# Nanobody changes against a rosid protease inhibitor

The target is a protease inhibitor from rosids, possibly a single domain of it: MTRNQLGPSQLADPSQLAETLIETKSEGKRSLKVTNCKGKSSWPELIGVKGTVAEATIERENPLVDAIIVLEGTPVTRDFLCDRVRVWVNTDGIVTQIPHIG

The starting nanobody, numbered sequentially along its chain: EVQLQASGGGLVQAGGSLRLSCAASGRTFSIKATAWFRQAPGKEREFVTAIRWKTGRTSYTDSVKGRFTISRDNAKNTVYLEMNSLKPEDTAVYYCATLEPFLNDYDDDESDYDYWGQGTQVTVSS

Folding the sequences together gives this model.
Amino acid sequence: MTRNQLGPSQLADPSQLAETLIETKSEGKRSLKVTNCKGKSSWPELIGVKGTVAEATIERENPLVDAIIVLEGTPVTRDFLCDRVRVWVNTDGIVTQIPHIG
Amino acid sequence: EVQLQASGGGLVQAGGSLRLSCAASGRTFSIKATAWFRQAPGKEREFVTAIRWKTGRTSYTDSVKGRFTISRDNAKNTVYLEMNSLKPEDTAVYYCATLEPFLNDYDDDESDYDYWGQGTQVTVSS
Repeated sequence: MTRNQLGPSQLADPSQLAETLIETKSEGKRSLKVTNCKGKSSWPELIGVKGTVAEATIERENPLVDAIIVLEGTPVTRDFLCDRVRVWVNTDGIVTQIPHIG
Repeated sequence: EVQLQASGGGLVQAGGSLRLSCAASGRTFSIKATAWFRQAPGKEREFVTAIRWKTGRTSYTDSVKGRFTISRDNAKNTVYLEMNSLKPEDTAVYYCATLEPFLNDYDDDESDYDYWGQGTQVTVSS
């Protein structure tokens, strides 16, 4: 059964966090605990907002992340990065998924 | 708009070093990343390296890892490419390009880069 998906997280010790992320992913779950990812990690309030506004809001509220606007359906890597937030938008540029670190 | 000026190319013997510069002007506050691409005669343009301006995260194509180093000086809106241990196969026109917020998260896809410099020639003699 494919319980485990991509979407890892990190701990305080970078090497230890990398191992933990891999193990959590292989056990097939959802929530990847990334305790060494600093600052706000999720923006449920941004669904329905313009992607450009969401990008600016995210980078203002967490200065450690780079927010990237991605059109729905675009293939993306299945890695996890503590300094990345994908902002998924429809063809009208409106956020369609909760932005989060990953 | 963003304007890019690539410089620092030249002729160098194999094993030598060069430092390329990519200076940005215009609406530089919108730049998310700068990359270097290169195009050898008769070949397709290929990704070399990129750096994210905010985080400093870098990526490199395999053939240059350990020899090339990309760095940034955000105060000068300039990105540098230190090229060491140069080989004849590094001979190419090197182009810098910048990425704005409306692109996907792959650094190596040239179709995502909005603004391009005119390029600077690097020639490595054997």

Every structure and binding effect described here is a computed prediction, not a measurement.

## Round 1: F102R

With F102R in the binder's CDR3, the design ranks better. The starting nanobody has no reliable placement on the target, whereas the new Arg102 lightly brushes target Ile69. So faint a contact does not explain the gain. This variant becomes the current lead.

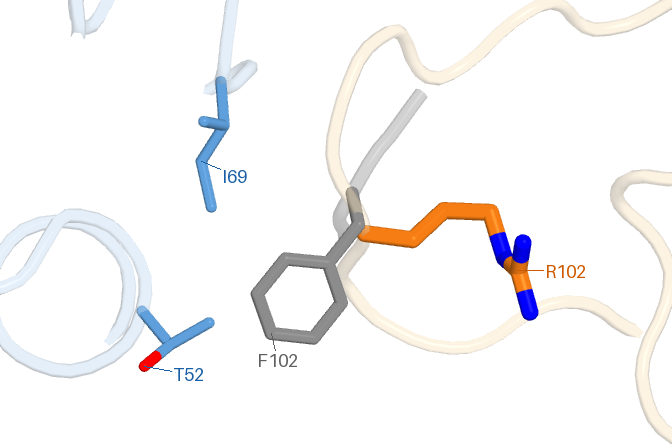
F102R near target Thr52 and Ile69, with the old side chain gray, the new one orange and target residues blue. Throughout, dashed lines are the polar contacts of just the one model drawn; the text follows the consensus of the predictions, so the two can differ.

## Round 2: T55L and P101S

T55L in CDR2 and P101S in CDR3 come out ahead in the prediction, and both are kept. Leu55 retains threonine's contacts with target Asp66 and Asp83 and adds Leu64 and Val65, suitable neighbors for a larger hydrophobic side chain. Ser101 gives up proline's contact with target Glu55.

The binder also shifts. Its Arg102 rests against target Ile69 and hydrogen-bonds to that residue's backbone, while its Lys32 loses salt bridges to Glu59 and Asp66. Neither change can be credited separately.

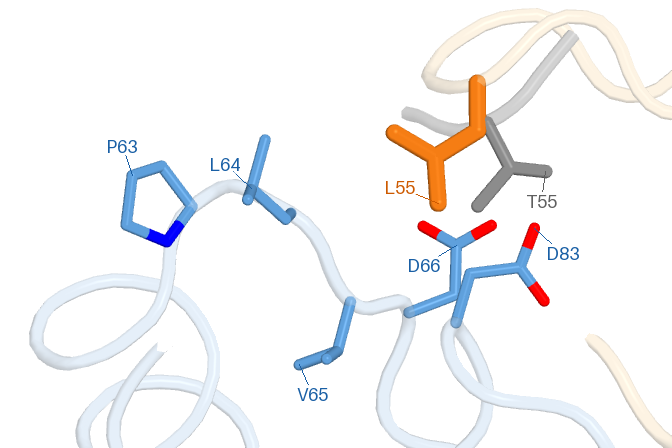
T55L beside target Leu64, Val65, Asp66 and Asp83.

## Round 3: K54I and Y106T

The predicted effect of K54I in CDR2 with Y106T in CDR3 is strongly negative, and no reliable pose remains. In the current lead, Lys54 forms a salt bridge with target Glu59 and a hydrogen bond to the Val65 backbone, neither of which isoleucine's side chain can make. Threonine is also much smaller than Tyr106, which lies against target Thr2, Arg3, Val76 and Thr77. Either loss could be responsible.

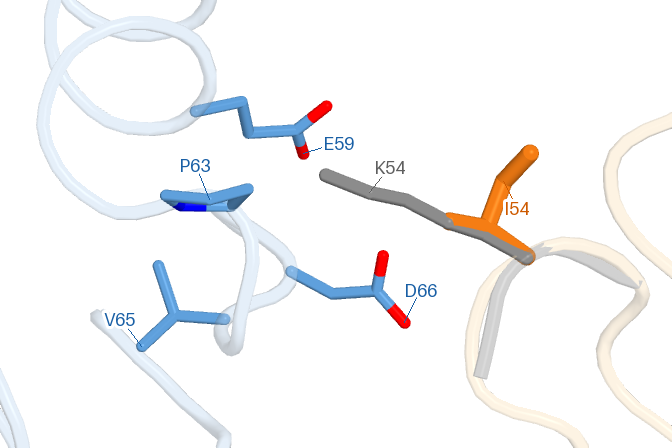
K54I laid onto the earlier pose, near target Glu59, Val65 and Asp66.

## Round 4: Y106K

Y106K alone ranks far worse, again without a dependable placement. At this stage the binder seems to rely on the tyrosine ring's contacts with the target's N-terminus and the Val76–Thr77 loop. A flexible, charged lysine is probably a poor substitute there.

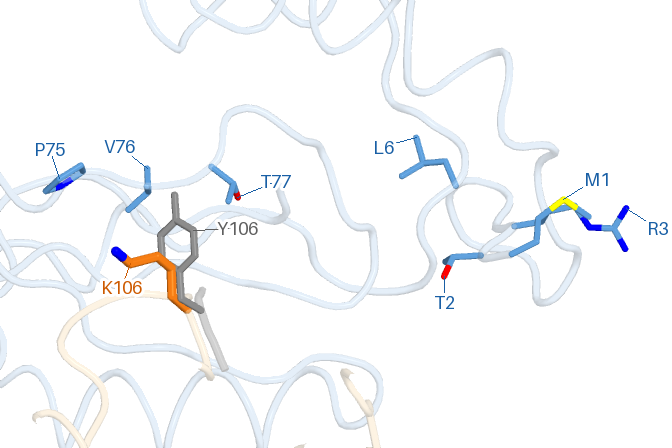
Y106K with target Thr2, Arg3, Val76 and Thr77.

## Round 5: S30D, L103F and D107G

With S30D in CDR1 and L103F and D107G in CDR3, the modelled interaction gets much stronger, giving a new lead. Leu103 touched the acidic target Asp66. In the shifted pose, Phe103 sits against Ile68, a better hydrophobic match, and makes a backbone-to-backbone hydrogen bond with Ile69 on the same strand. Asp66 now forms a salt bridge with binder Arg52.

Gly107 drops aspartate's hydrogen bonds to target Met1, binder Arg102 trades Ile69 for Leu71, and position 30 has no lasting contact before or after. The improved pairing along the strand plausibly explains the gain, but credit belongs to the three changes together.

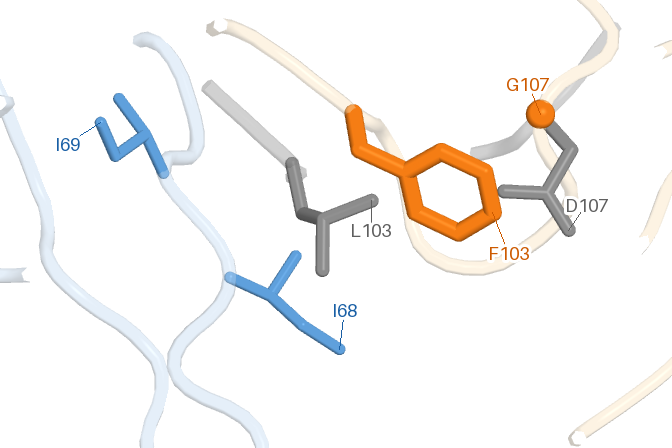
L103F and D107G near target Ile68 and Ile69, with the old binder laid onto the new pose.

## Round 6: R57Y, R102K and Y106L

Combining R57Y in CDR2 with R102K and Y106L puts the design far behind in the prediction, with its placement uncertain. Arg57 lies against target Leu81 and forms a salt bridge with Asp83, which neutral tyrosine cannot reproduce. The other changes replace the side chains touching target Leu71 and Thr77, so the cause is not isolated.

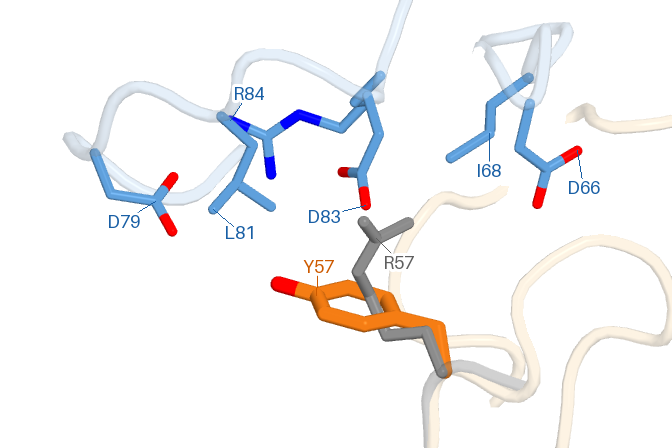
R57Y laid onto the earlier pose, near target Leu81 and Asp83.

## Round 7: R52L, R57I and Y106H

R52L and R57I in CDR2, together with Y106H, rank far worse and yield no trustworthy pose. Arg52 pairs with target Asp66 and hydrogen-bonds to the Ala67 backbone, while Arg57 pairs with Asp83. Hydrophobic replacements probably leave both aspartates without partners. The effect of swapping tyrosine for histidine beside target Thr77 cannot be separated out.

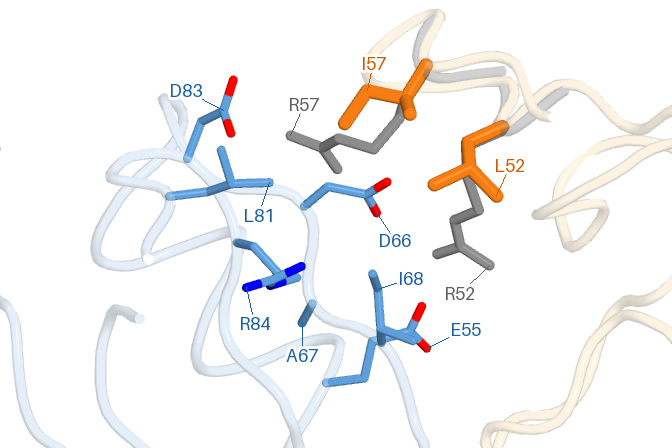
R57I and R52L laid onto the earlier pose, near target Asp66, Ala67 and Asp83.

## Round 8: R52K, R57I and R102K

For R52K, R57I and R102K, the predicted effect is strongly negative, and the binder finds no clear position. Lysine preserves charge but is shorter than arginine and lacks its broad hydrogen-bonding group, which may matter at target Asp66 and Ala67. Because R57I also removes the bridge to Asp83, this round does not show whether lysine alone would be tolerated.

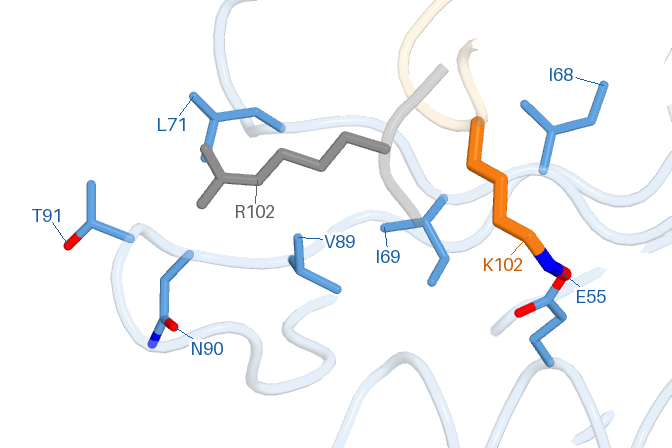
R102K with target Glu55, Ile69 and Leu71.

## Round 9: K54L and R57V

The modelled interaction gets much weaker with K54L and R57V, and the pose becomes unreliable. These changes remove the binder's charged partners for target Glu59 and Asp83, along with lysine's hydrogen bonds to the Pro63 and Val65 backbones. This acidic surface appears to need more from CDR2 than hydrophobic bulk.

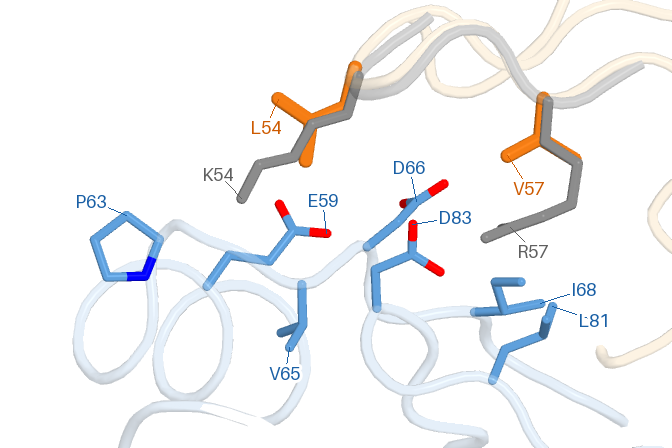
K54L and R57V laid onto the earlier pose, near target Glu59, Val65 and Asp83.

## Round 10: L55K and R102M

L55K with R102M comes out far behind in the prediction, without a settled pose. Leu55 nestles against target Val65, Asp66 and Asp83. Lysine might seem suited to those aspartates, but binder Arg52 and Arg57 already pair with them, so another charge may crowd the site. Losing arginine beside target Leu71 could equally be the cause.

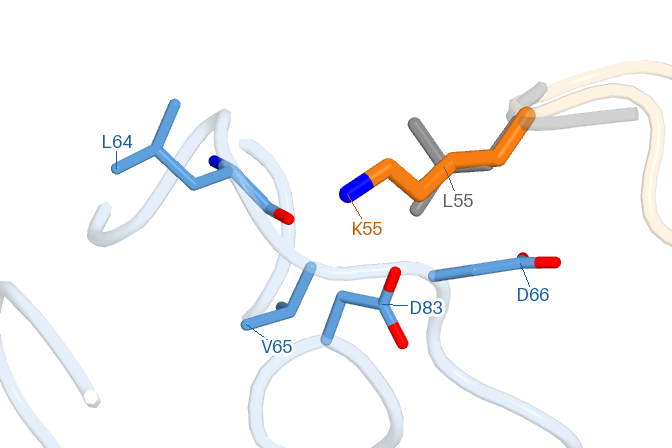
L55K laid onto the earlier pose, near target Val65, Asp66 and Asp83.

## Round 11: R102K and D105E

Two conservative CDR3 changes, R102K and D105E, rank far worse. Lys102 leaves target Leu71 and forms salt bridges with Glu55, Glu59 and Asp66. The longer Glu105 keeps the bridge to target Arg86 and adds Arg84, but loses aspartate's contact with Val76 and hydrogen bonds to Thr77.

Binder Phe103 also loses its hold on Ile68 and Ile69, and the Ile69 backbone bond passes to Lys102. The new salt bridges apparently do not compensate for disturbing the fit of CDR3.

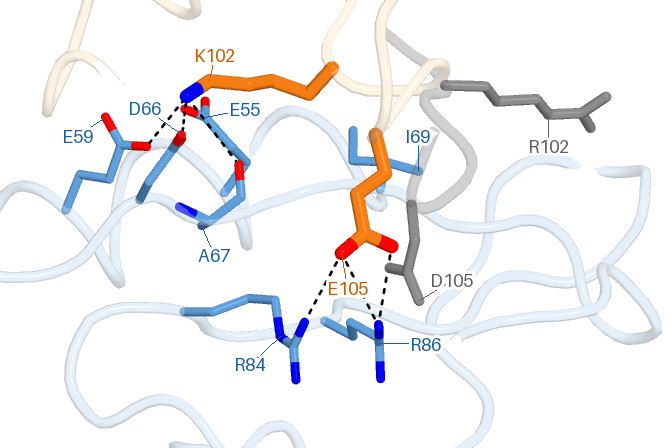
D105E and R102K with target Glu55, Glu59, Asp66, Arg84 and Arg86.

## Round 12: Y106K

Made on the current lead, Y106K ranks about the same and is not kept. Tyr106 now touches only target Thr77, and lysine makes no lasting contact. The same change was very costly in round 4, when the ring also met the target's N-terminus. The pose adopted in round 5 seems to depend much less on this residue.

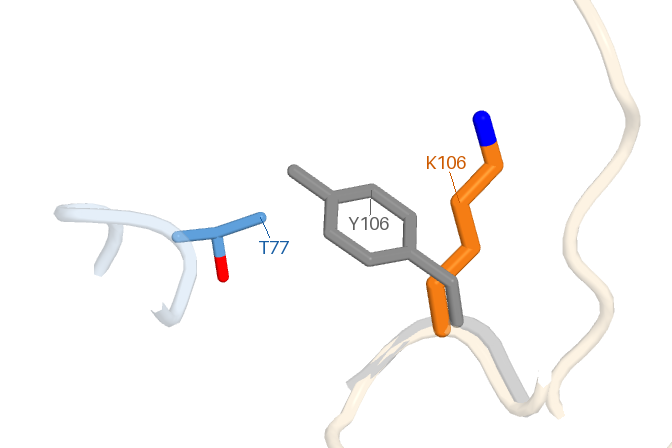
Y106K near target Thr77.

## Round 13: F29S

F29S in CDR1 leaves the prediction essentially level, and the current lead stands. Neither phenylalanine nor serine stays in contact with the target, which fits the lack of an effect.

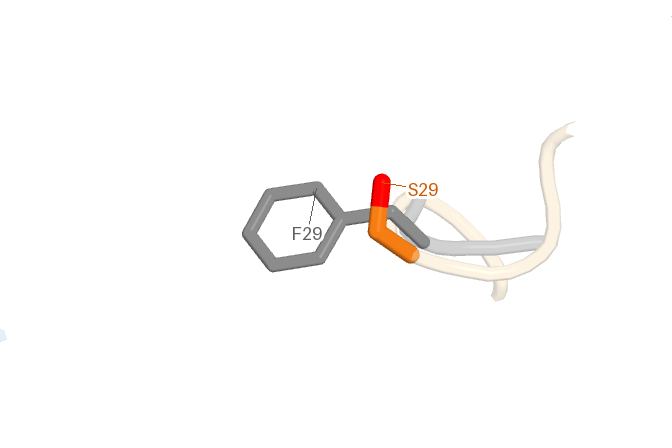
F29S, with no target residue close enough to be drawn.

## Round 14: K54I, R102G and D105L

Together, K54I, R102G and D105L make the modelled interaction much weaker, with no credible placement. Leucine cannot reproduce the hydrogen bonds from the Asp105 side chain to target Thr77 or its salt bridge with Arg86. Isoleucine removes the charge facing Glu59, and glycine removes the side chain beside Leu71. Any of these losses may contribute.

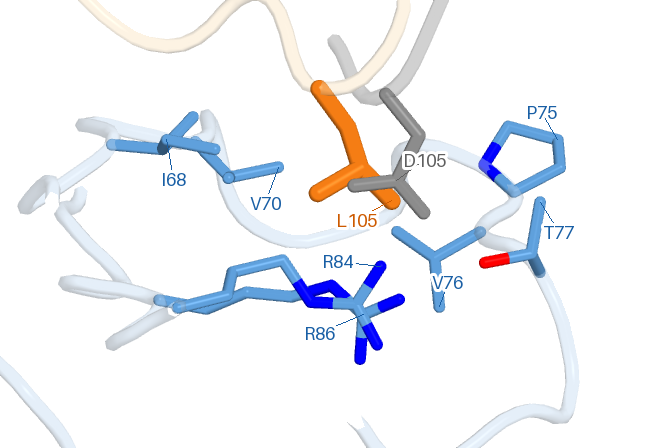
D105L laid onto the earlier pose, near target Val76, Thr77 and Arg86.

## Round 15: R57Y and F103Y

The predicted effect of R57Y with F103Y is strongly negative. Tyr57 still touches target Leu81 and now reaches Arg3, but offers Asp83 a hydrogen bond in place of a salt bridge. Tyr103 keeps the backbone bond with target Ile69 while moving off Ile68 toward Val70, Leu71 and Val89. The pose shifts, and binder Arg52 loses its bond to Ala67. Broader contact seems not to make up for the lost charge pairing and altered fit.

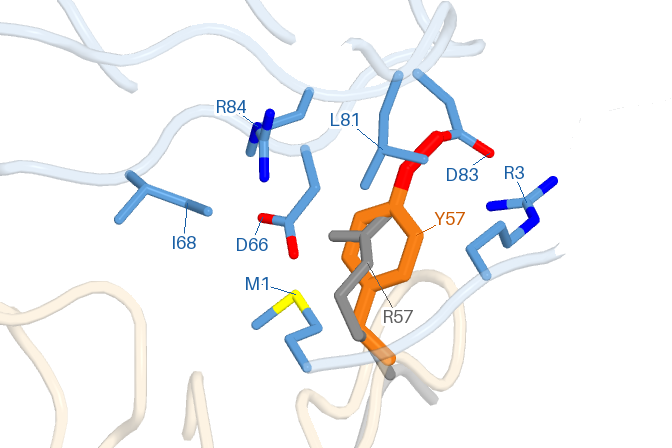
R57Y with target Arg3, Leu81 and Asp83.

## Round 16: K32F and S101I

K32F in CDR1 and S101I in CDR3 rank far worse, leaving the pose unresolved. Phenylalanine cannot keep the salt bridge from Lys32 to target Glu55. Ser101 only grazes target Thr52 and Ile69, and a bulkier, branched residue may not fit there.

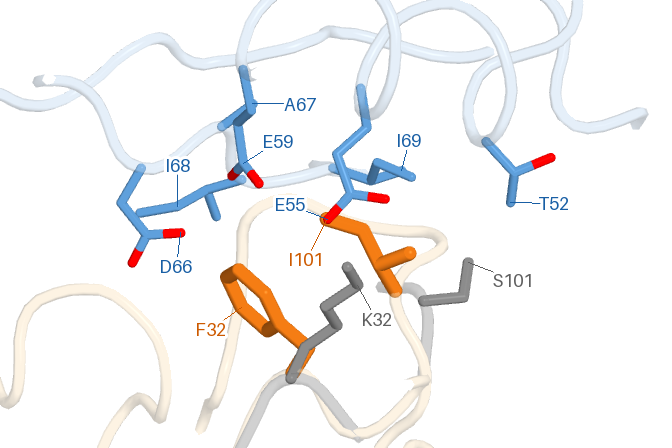
K32F and S101I laid onto the earlier pose, near target Thr52, Glu55 and Ile69.

## Round 17: K32D and S101V

K32D with S101V comes out far behind in the prediction, and its placement is unreliable. Aspartate would put a negative charge opposite target Glu55, while valine adds a branched side chain near Ile69. As in round 16, losing the salt bridge and crowding position 101 are both possible causes.

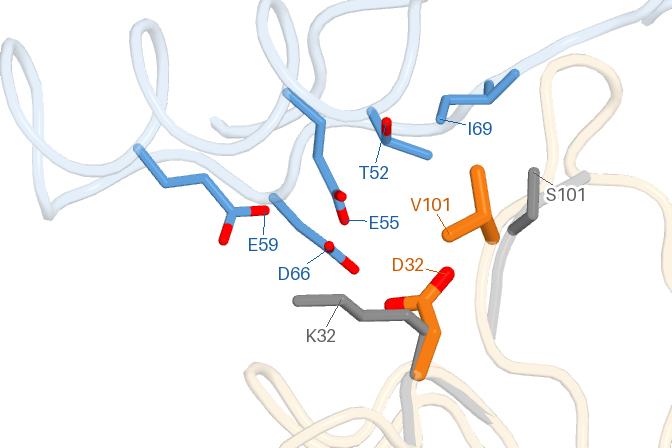
K32D and S101V laid onto the earlier pose, near target Glu55 and Ile69.

## Round 18: K54Y, R57T and S101E

With K54Y, R57T and S101E, the design ranks far worse and has no dependable pose. Tyrosine and threonine can form hydrogen bonds but cannot replace the salt bridges to target Glu59 and Asp83. Glu101 adds a negative charge facing an already acidic surface, which may compound the loss.

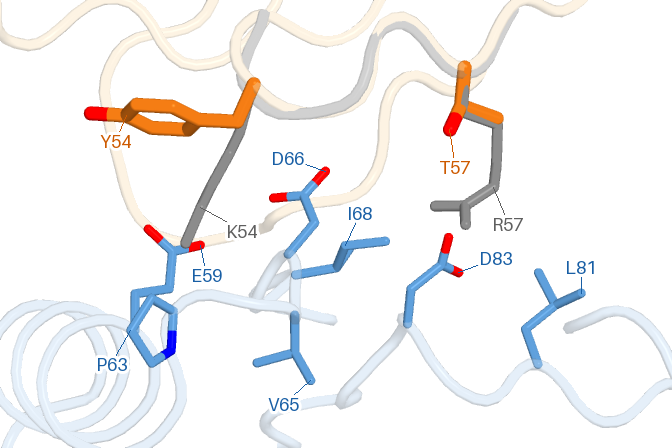
K54Y and R57T laid onto the earlier pose, near target Glu59 and Asp83.

## Round 19: F29S and D112L

F29S paired with D112L in CDR3 comes out ahead in the prediction, and both changes are kept. Neither position has a lasting target contact before or after, so the contacts do not explain the gain. F29S alone was neutral, which points to D112L or to the combination, perhaps through loop shape or reduced negative charge.

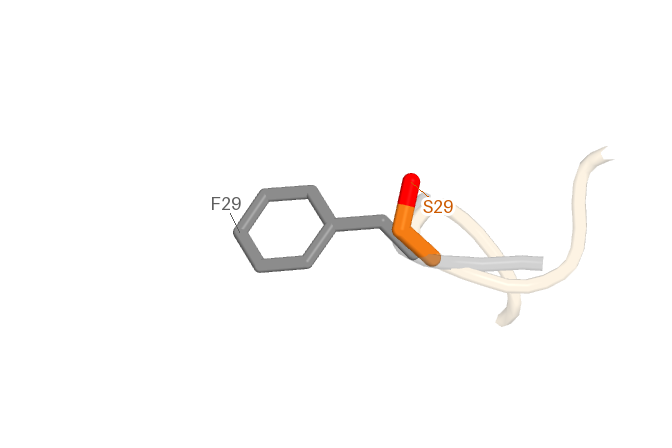
F29S, with no target residue near enough to appear.

## The final design

The round 19 design is the best overall. It ranks far better than the start and has a confidently predicted interface. It carries F29S, S30D, T55L, P101S, F102R, L103F, D107G and D112L.

Its sequence: EVQLQASGGGLVQAGGSLRLSCAASGRTSDIKATAWFRQAPGKEREFVTAIRWKLGRTSYTDSVKGRFTISRDNAKNTVYLEMNSLKPEDTAVYYCATLESRFNDYGDDESLYDYWGQGTQVTVSS

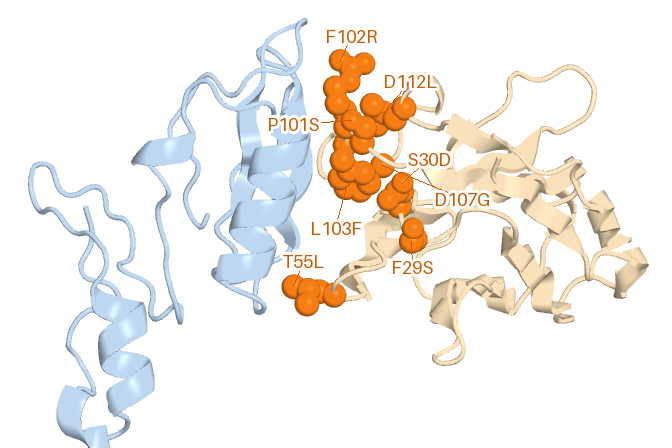
The whole final complex, with the target pale blue, the binder pale orange and side chains that differ from the start as orange spheres.

## What this target wants from a binder

The predictions favor positive side chains facing the target's acidic residues: binder Lys32 at Glu55, Lys54 at Glu59, Arg52 at Asp66, and Arg57 at both Asp66 and Asp83. Among them, hydrophobic Leu55 rests against target Val65.

In CDR3, they favor Arg102 along target Ile69 and Leu71, aromatic Phe103 on Ile68 with a backbone bond to Ile69, and the short, acidic Asp105 at Thr77 and Arg86. Position 29 tolerates serine, and position 106 tolerates lysine once the round 5 changes are present.

The predictions argue against removing the CDR1 and CDR2 charges that meet the target, enlarging Ser101, or assuming that conservative swaps at positions 102, 103 and 105 are harmless. These changes were made in combinations, so their individual costs remain uncertain. Extra salt bridges or broader contacts are not favored when they disturb the existing fit along the target's Asp66–Leu71 strand.